# Redesigning a minibinder against a Bacillales isocitrate lyase/PEP mutase family protein

The target was an isocitrate lyase/PEP mutase family protein from Bacillales.

Target sequence: MVAAGAAGINFEDQMVGSKTLYSIEDQCRRIKAVREVADQSSIPLFINARTDLFLKTDPRGHSEKHMKEALVRASAYAESGASGFFAPGLIDGNYIERLCNHSPLPVNILVKSGAPATRQLVKMGVARISYGPGPYRQMISTLKEQGREALLQKQI

Starting minibinder: MANLTLEEFLEEIRKRFKSPKPPYLASALVDGKPYSPTLVFTRLTKKEVLEISDDAAEVAKELDLELIFKETSPNSEGKYNASAQFRPKEQ

Co-folded model of the target and the binder:
């Protein structure tokens, strides 16, 4: 039942080459445009609307102001045609749960140091968990070392 | 949900969902097992939202899971997105 032939994108609200976010109005225009093109092409596009709001500030500086803006963005992006809401950099468990409870979109969180454990994230209502390249890079290094050891044993 | 694999979960979905609309699957995997799998549907009519909601409730009942069902407001074409998140019931 996984969506065969379906396509998805992450679509962030950070301006290219800048640490500045598009205004909510400008990002909604961009999301609407992507949705309109996909619909005209009959492509069932999953638009994972990513906000970089929580990447602009050290997690210890995340506040009620950031949460209020994130919820406004999630609602506006939903009305513009987004399918999901992705908030990388958000690690505070109480804020994550609040986002999940009040977002009209399924919430995607990135695993990183200081974030709640995976089981806690799902209990909070997180719908999708993304993993950065760290676990992948460590797995690759481990496989290379194990392969080298096997070759040395074979020479004996 | 403790004993279900992702494949077993998807088998129950296939058996009980009547909608032809294919979802996206979003799921966290812990030890290879799904935790809180979520079906995400896009471009639904209101009728399809209601049908999917009913099907999701049936799966949740059968698997003894908590269901969190959400829908968006309709877009300019009157179409909806919806999600059905399934998770273990609280103790």

All structures and binding effects described here were computed, and none was measured.

## Step 1: Y24E, T38I and S83V

These mutations changed three separate binder strands. The starting design had no reliable placement on the target, so the old residues had no assignable contacts. The variant ranked worse and was dropped. Its placement was equally uncertain, leaving no structural explanation.

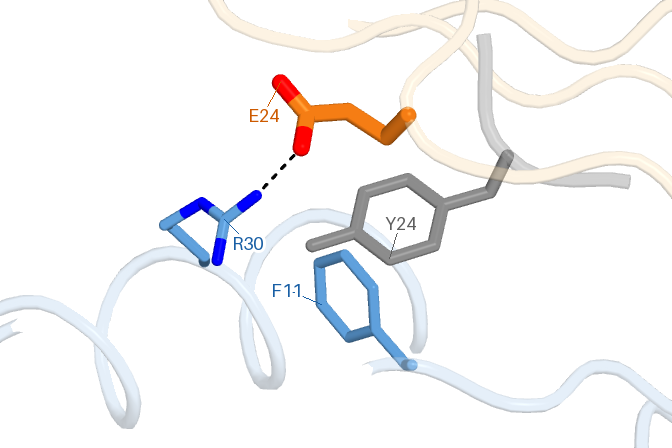
Y24E near target F11 and R30, with the old binder superimposed on the new pose; close-ups show the old side chain in gray, the new one in orange and target residues in blue. Here and below, any dashes link polar atoms that lie close in one sampled model; the text goes by what most predictions agree on, which may be fewer bonds.

## Step 2: A28G, V30I and N81D

Binder A28 and V30 lay in the first strand and N81 in the fifth, all without known partners. Predicted affinity fell, and the starting design remained the incumbent. The variant could not be positioned reliably either, so contacts did not explain the fall.

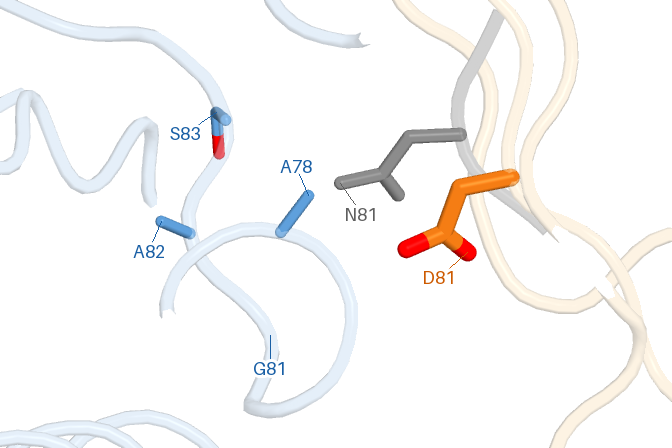
N81D with target A78, G81, A82 and S83.

## Step 3: R14E

This mutation reversed a charge in the binder's first helix, where R14 had no established target contact. It ranked worse and was discarded. With neither design convincingly docked, the cause stayed unclear.

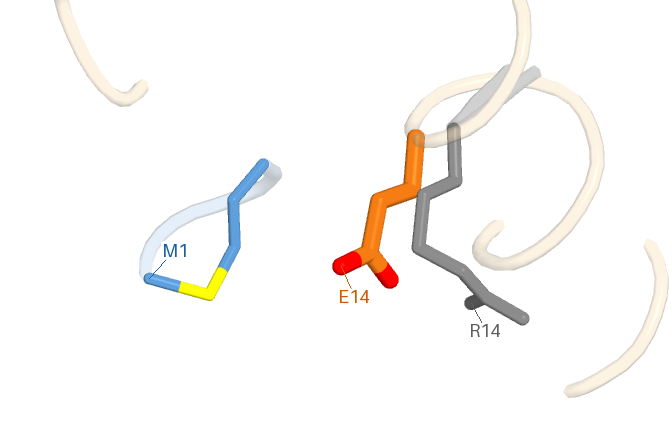
R14E with target M1.

## Step 4: A26L

Leucine replaced a first-strand alanine of the still unplaced binder. Predicted affinity rose, making this the new incumbent.

The complex now had a credible arrangement, with L26 resting against target F46, P106, A127 and R128. The phenylalanine, proline and alanine offered a nonpolar surface, as could the arginine's carbon chain. Leucine probably had the reach and shape to fill this patch and anchor the strand.

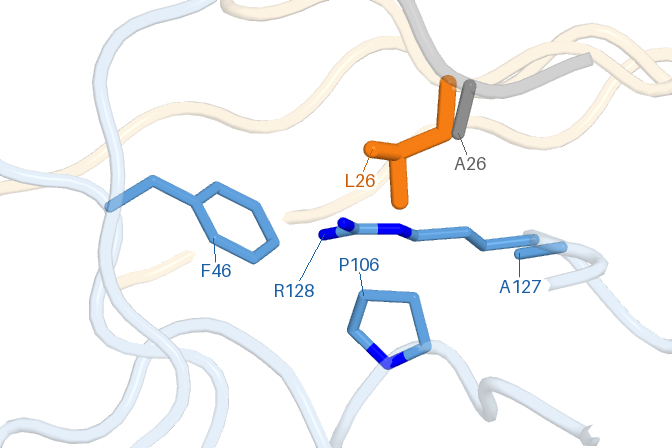
A26L with target F46, P106, A127 and R128.

## Step 5: L26G

Glycine removed the side chain that lay against target F46, P106, A127 and R128. The variant ranked worse, so leucine stayed.

G26 made no lasting contact, and binder Q85 moved from target G125 to A127. The likely cost was an unfilled nonpolar patch, perhaps compounded by glycine's tendency to loosen strands.

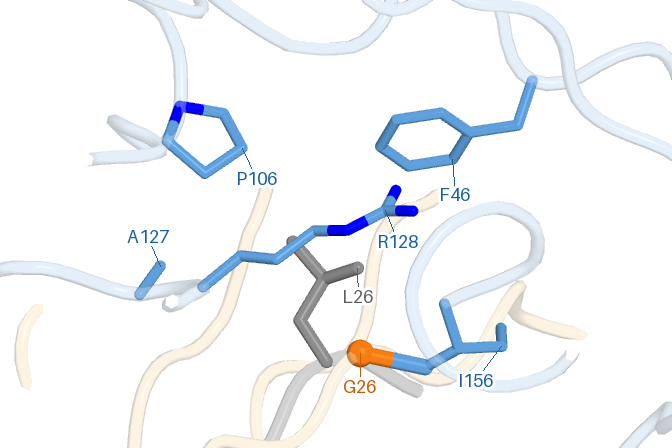
L26G with target F46, P106, A127, R128 and I156.

## Step 6: P22G, Y24F and L26A

Binder P22, in a loop, had no persistent partner. Y24 in the first strand hydrogen-bonded to the backbone of target P44 and L45 and leaned on P44 and F46, while L26 occupied its nonpolar patch. Predicted affinity fell, and the incumbent held.

The binder's placement became uncertain again. Reverting to A26 was the likeliest cause given steps 4 and 5, although the other mutations were not separated from it.

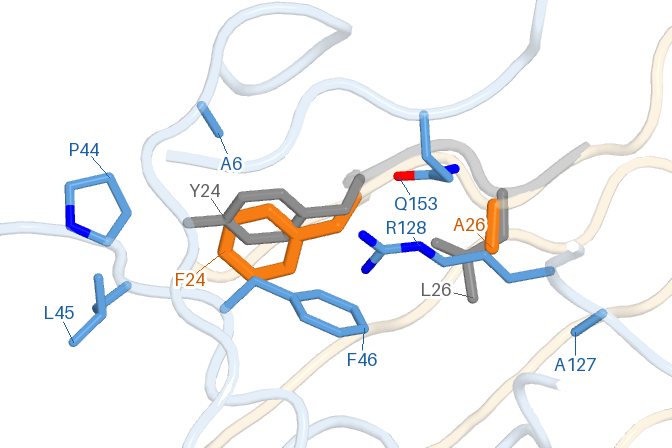
Y24F and L26A with target P44, L45, F46, A127 and R128.

## Step 7: R43Y

In the binder's third strand, R43 lay against target D39 and formed a salt bridge with it. The ranking was essentially unchanged, and the mutation was not adopted.

Y43 still touched D39, without the charge pairing. The binder shifted, bringing its T72 against target A78 and taking its Q85 off target G125. Either the salt bridge contributed little or the rearrangement compensated for it.

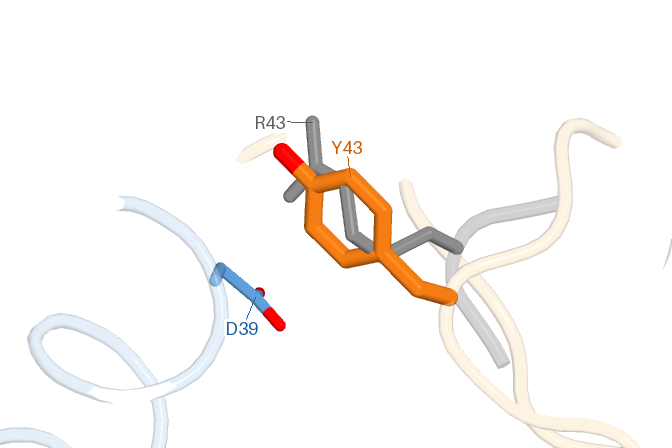
R43Y with target D39.

## Step 8: L29V and R87E

Binder L29 in the first strand only grazed target T118, while R87 in the fifth hydrogen-bonded to the backbone of target K123. Predicted affinity fell sharply, and both mutations were rejected.

No dependable arrangement emerged. A glutamate side chain cannot donate a hydrogen bond to a backbone carbonyl as arginine can, which may have mattered, but L29V could also have contributed.

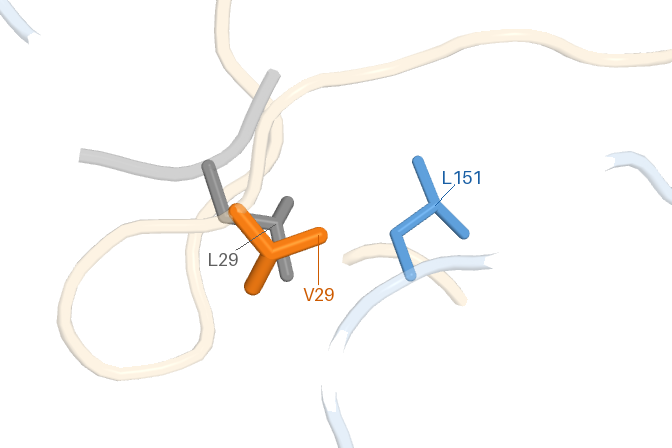
L29V with target L151.

## Step 9: K70W

Binder K70, in the fourth strand, hydrogen-bonded to the backbone of target C100 and S103, where a helix gave way to a loop. The variant ranked far worse and was set aside.

This single mutation left the binder without a reliable position. Helix ends expose carbonyl oxygens that suit lysine's flexible, positively charged tip, and a rigid, bulky tryptophan probably could not serve them.

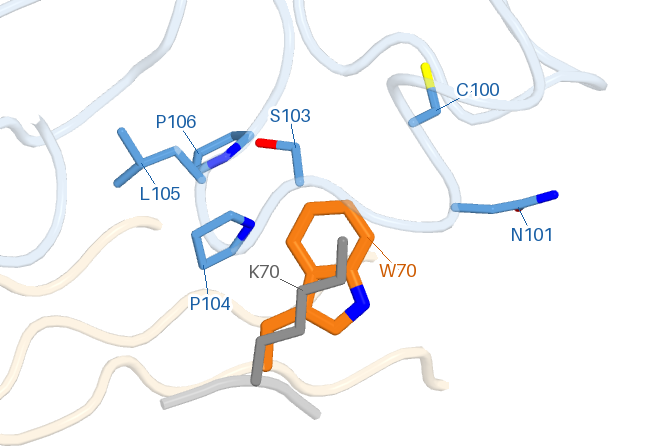
K70W with target C100, N101, S103 and P104.

## Step 10: Y24F and L29E

Binder Y24 touched target P44 and F46 and hydrogen-bonded to the backbone of P44 and L45, while L29 brushed target T118. The pair ranked better and entered the incumbent.

F24 gave up the hydrogen bonds but nestled against target P44, L45 and F46, and E29 only skimmed T118 and Y131. Binder V30 also gained contact with target V122, and binder K70 with target P104. The nonpolar site may have wanted the ring more than the hydroxyl, though neither mutation was tested alone.

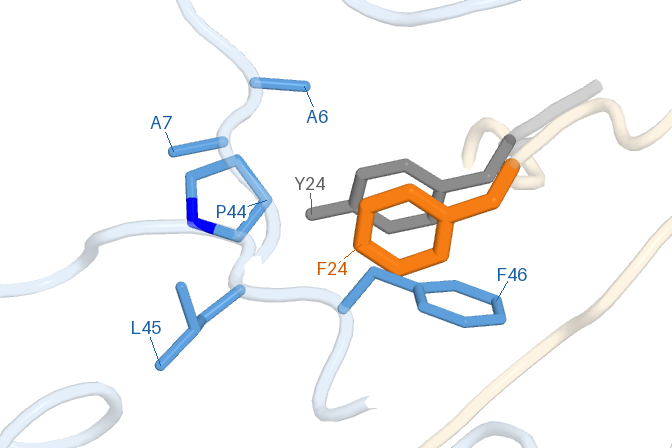
Y24F with target P44, L45 and F46.

## Step 11: V30H, V40T and R43N

Binder V30 sat against target T118, R119 and V122. In the binder's third strand, V40 touched target F46 and R43 paired with target D39. Predicted affinity fell steeply, so the incumbent stood.

H30 hydrogen-bonded to target Y131, T40 touched F46 and P106, and N43 had no stable partner. The binder moved, bringing its residues 23 to 25 against target L143, I140 and S141. Making two nonpolar contact residues polar may have undermined the earlier fit, but the individual effects were unresolved.

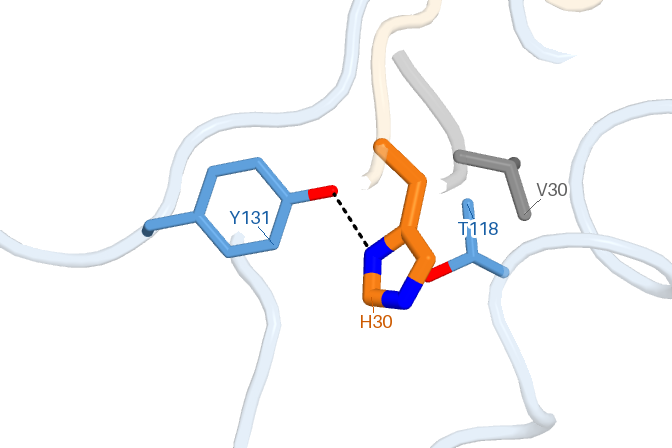
V30H with target T118 and Y131, the old binder superimposed on the new pose.

## Step 12: P23F, E29Y and T42R

All three old binder residues made only faint contacts: loop residue P23 with target M1, V2 and A3, E29 with T118 and Y131, and third-strand T42 with S83. Predicted affinity rose, and all three mutations were carried forward.

The binder settled differently. R42 formed a salt bridge with target D39 and lay along R35, despite their like charges. The backbone of Y29 hydrogen-bonded to target Y131, while F23 found no consistent partner. Binder L26 and T38 lost contact with target A127, and binder R43 no longer rested on D39. The new polar bonds may have outweighed these losses, but no single mutation could be credited.

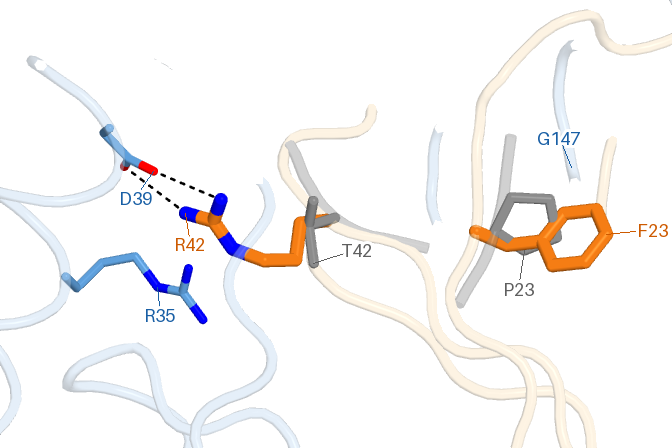
P23F and T42R with target R35, D39 and G147, the old binder superimposed on the new pose.

## Step 13: S27A

Binder S27, in the first strand, lightly touched target A127. The alanine variant ranked better and became the incumbent.

A27 made only glancing contact with target A127 and R128. The gains appeared elsewhere, as binder Y35 hydrogen-bonded to target R119 and binder P88 met target V122. Removing the hydroxyl may have let the strand seat more comfortably, though the local contacts explained little.

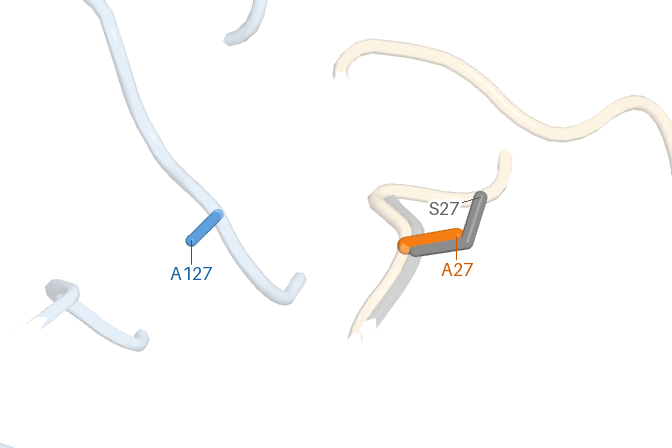
S27A with target A127.

## Step 14: P20Y, K70L and E90V

Binder loop residues P20 and E90 were marginal, the former brushing target M1 and V2 and the latter K123. K70 hydrogen-bonded to the backbone of target C100, N101 and S103 and lay against P104. This combination ranked far worse and was abandoned.

The binder could no longer be placed with confidence. Leucine cannot supply lysine's hydrogen bonds, so step 9 made K70L the main suspect, without clearing the other two.

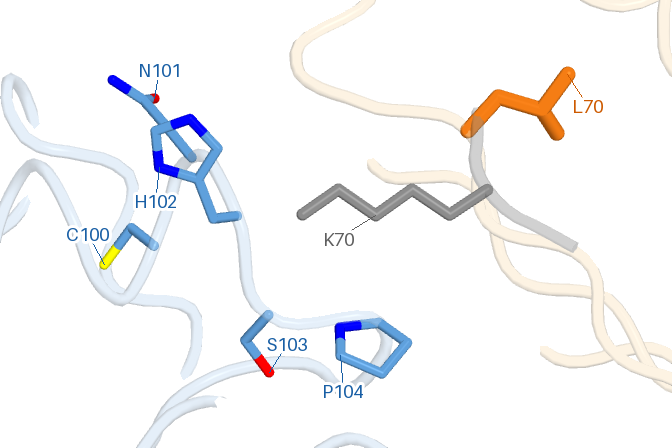
K70L with target C100, N101, S103 and P104, the variant superimposed on the earlier pose.

## Step 15: R14F and Q85D

Binder R14 had no regular target contact, whereas Q85 in the fifth strand hydrogen-bonded to the backbone of target G125. A large fall in predicted affinity followed, leaving the incumbent in place.

The docking became unreliable. Aspartate is shorter than glutamine and lacks its amide donor, so it probably could not keep that bond. R14F might also have disturbed the binder's helix.

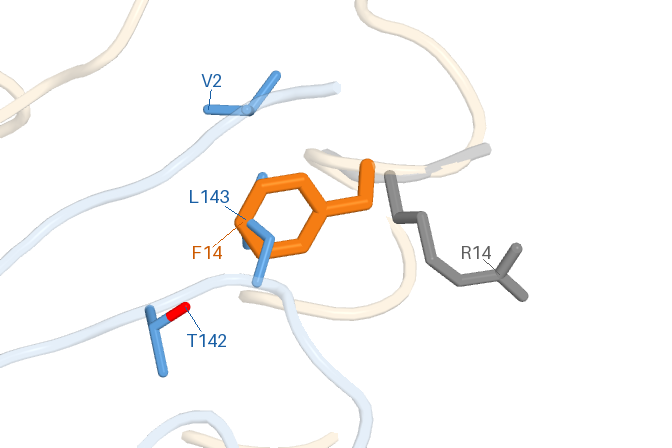
R14F with target V2, T142 and L143, the variant superimposed on the earlier pose.

## Step 16: K21R and L26F

Binder K21, in a loop, just reached target M1 and V2, and L26 rested on target F46 and P106. The variant ranked far worse, and neither mutation was kept.

R21 held no steady contact. F26 touched target F46, P106, A127 and R128, and the binder shifted, bringing its V40 onto target P106. Wider contact did not mean a better fit: the ring may have been too bulky for the site, although K21R was not ruled out.

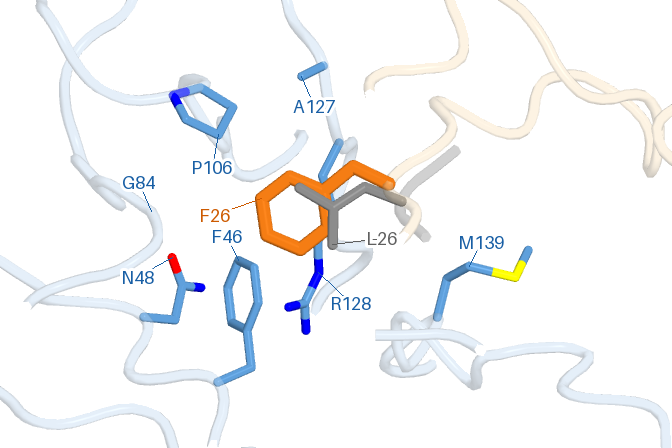
L26F with target F46, P106, A127 and R128.

## Step 17: F23P, Y29E and Q85R

In the incumbent, F23 now lay against target V2 and shared a backbone hydrogen bond with A3. The backbone of binder Y29 bonded to target Y131, and binder Q85 bonded to the backbone of G125. Predicted affinity fell markedly, and the set was rejected.

The binder moved, leaving P23 against target L151 and E29 in slight contact with T118, I129 and Y131. R85 touched target G125 and bonded to the backbone of V122, and binder R87 bonded to that of K123. Meanwhile, binder Y35, R87 and P88 lost their contacts with target R119, G125 and V122, respectively. The new bonds apparently did not repay these scattered losses, which could not be traced to one mutation.

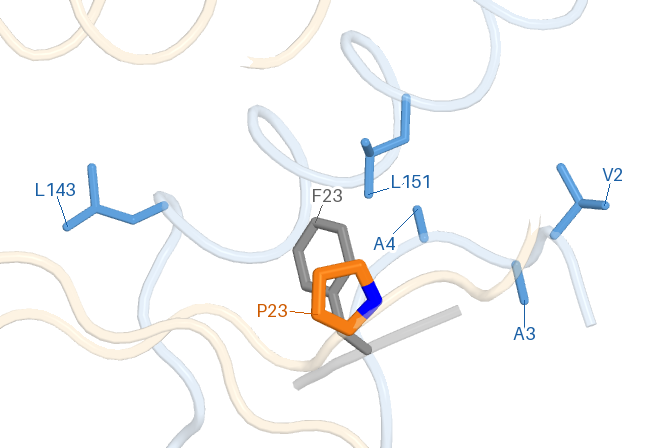
F23P with target V2, A3, A4, L143 and L151.

## The resulting design

The best design came from step 13 and differed from the start by P23F, Y24F, A26L, S27A, L29Y and T42R. It ranked far better than the start, with a confidently predicted interface.

Final sequence: MANLTLEEFLEEIRKRFKSPKPFFLLAAYVDGKPYSPTLVFRRLTKKEVLEISDDAAEVAKELDLELIFKETSPNSEGKYNASAQFRPKEQ

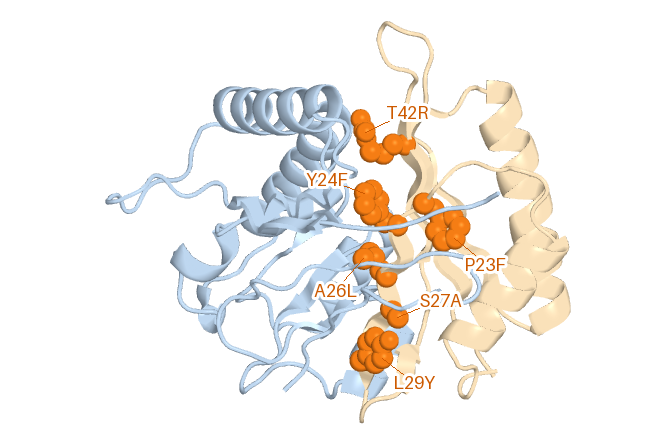
The final complex, with the target in pale blue, the binder in pale orange and side chains that differ from the start as orange spheres.

## What this target wants from a binder

The predictions favored a nonpolar center over target P44, L45, F46 and P106, supplied by binder F24, L26 and V40. Position 26 had the clearest evidence: leucine beat alanine and glycine, while phenylalanine fared badly in a double mutant. Alanine was preferred to serine at binder position 27. Backbone hydrogen bonds from binder F23, A28 and Y29 to target A3, A127 and Y131 secured this stretch.

Around that center, the predictions favored hydrogen-bond donors facing exposed target backbone, with K70 at the helix end around target C100 to S103 and Q85 at target G125. Binder V30, Y35 and P88 covered the target helix bearing T118, R119 and V122. Salt bridges joined binder D31 to target R119 and binder R42 to target D39, though neither was tested alone.

The clearest things to avoid were shrinking L26 and putting a large hydrophobic residue in place of K70. With less certainty, because they came in combinations, the predictions also disfavored extra bulk at binder position 26, polar residues at 30 and 40, and acidic residues at 85 and 87.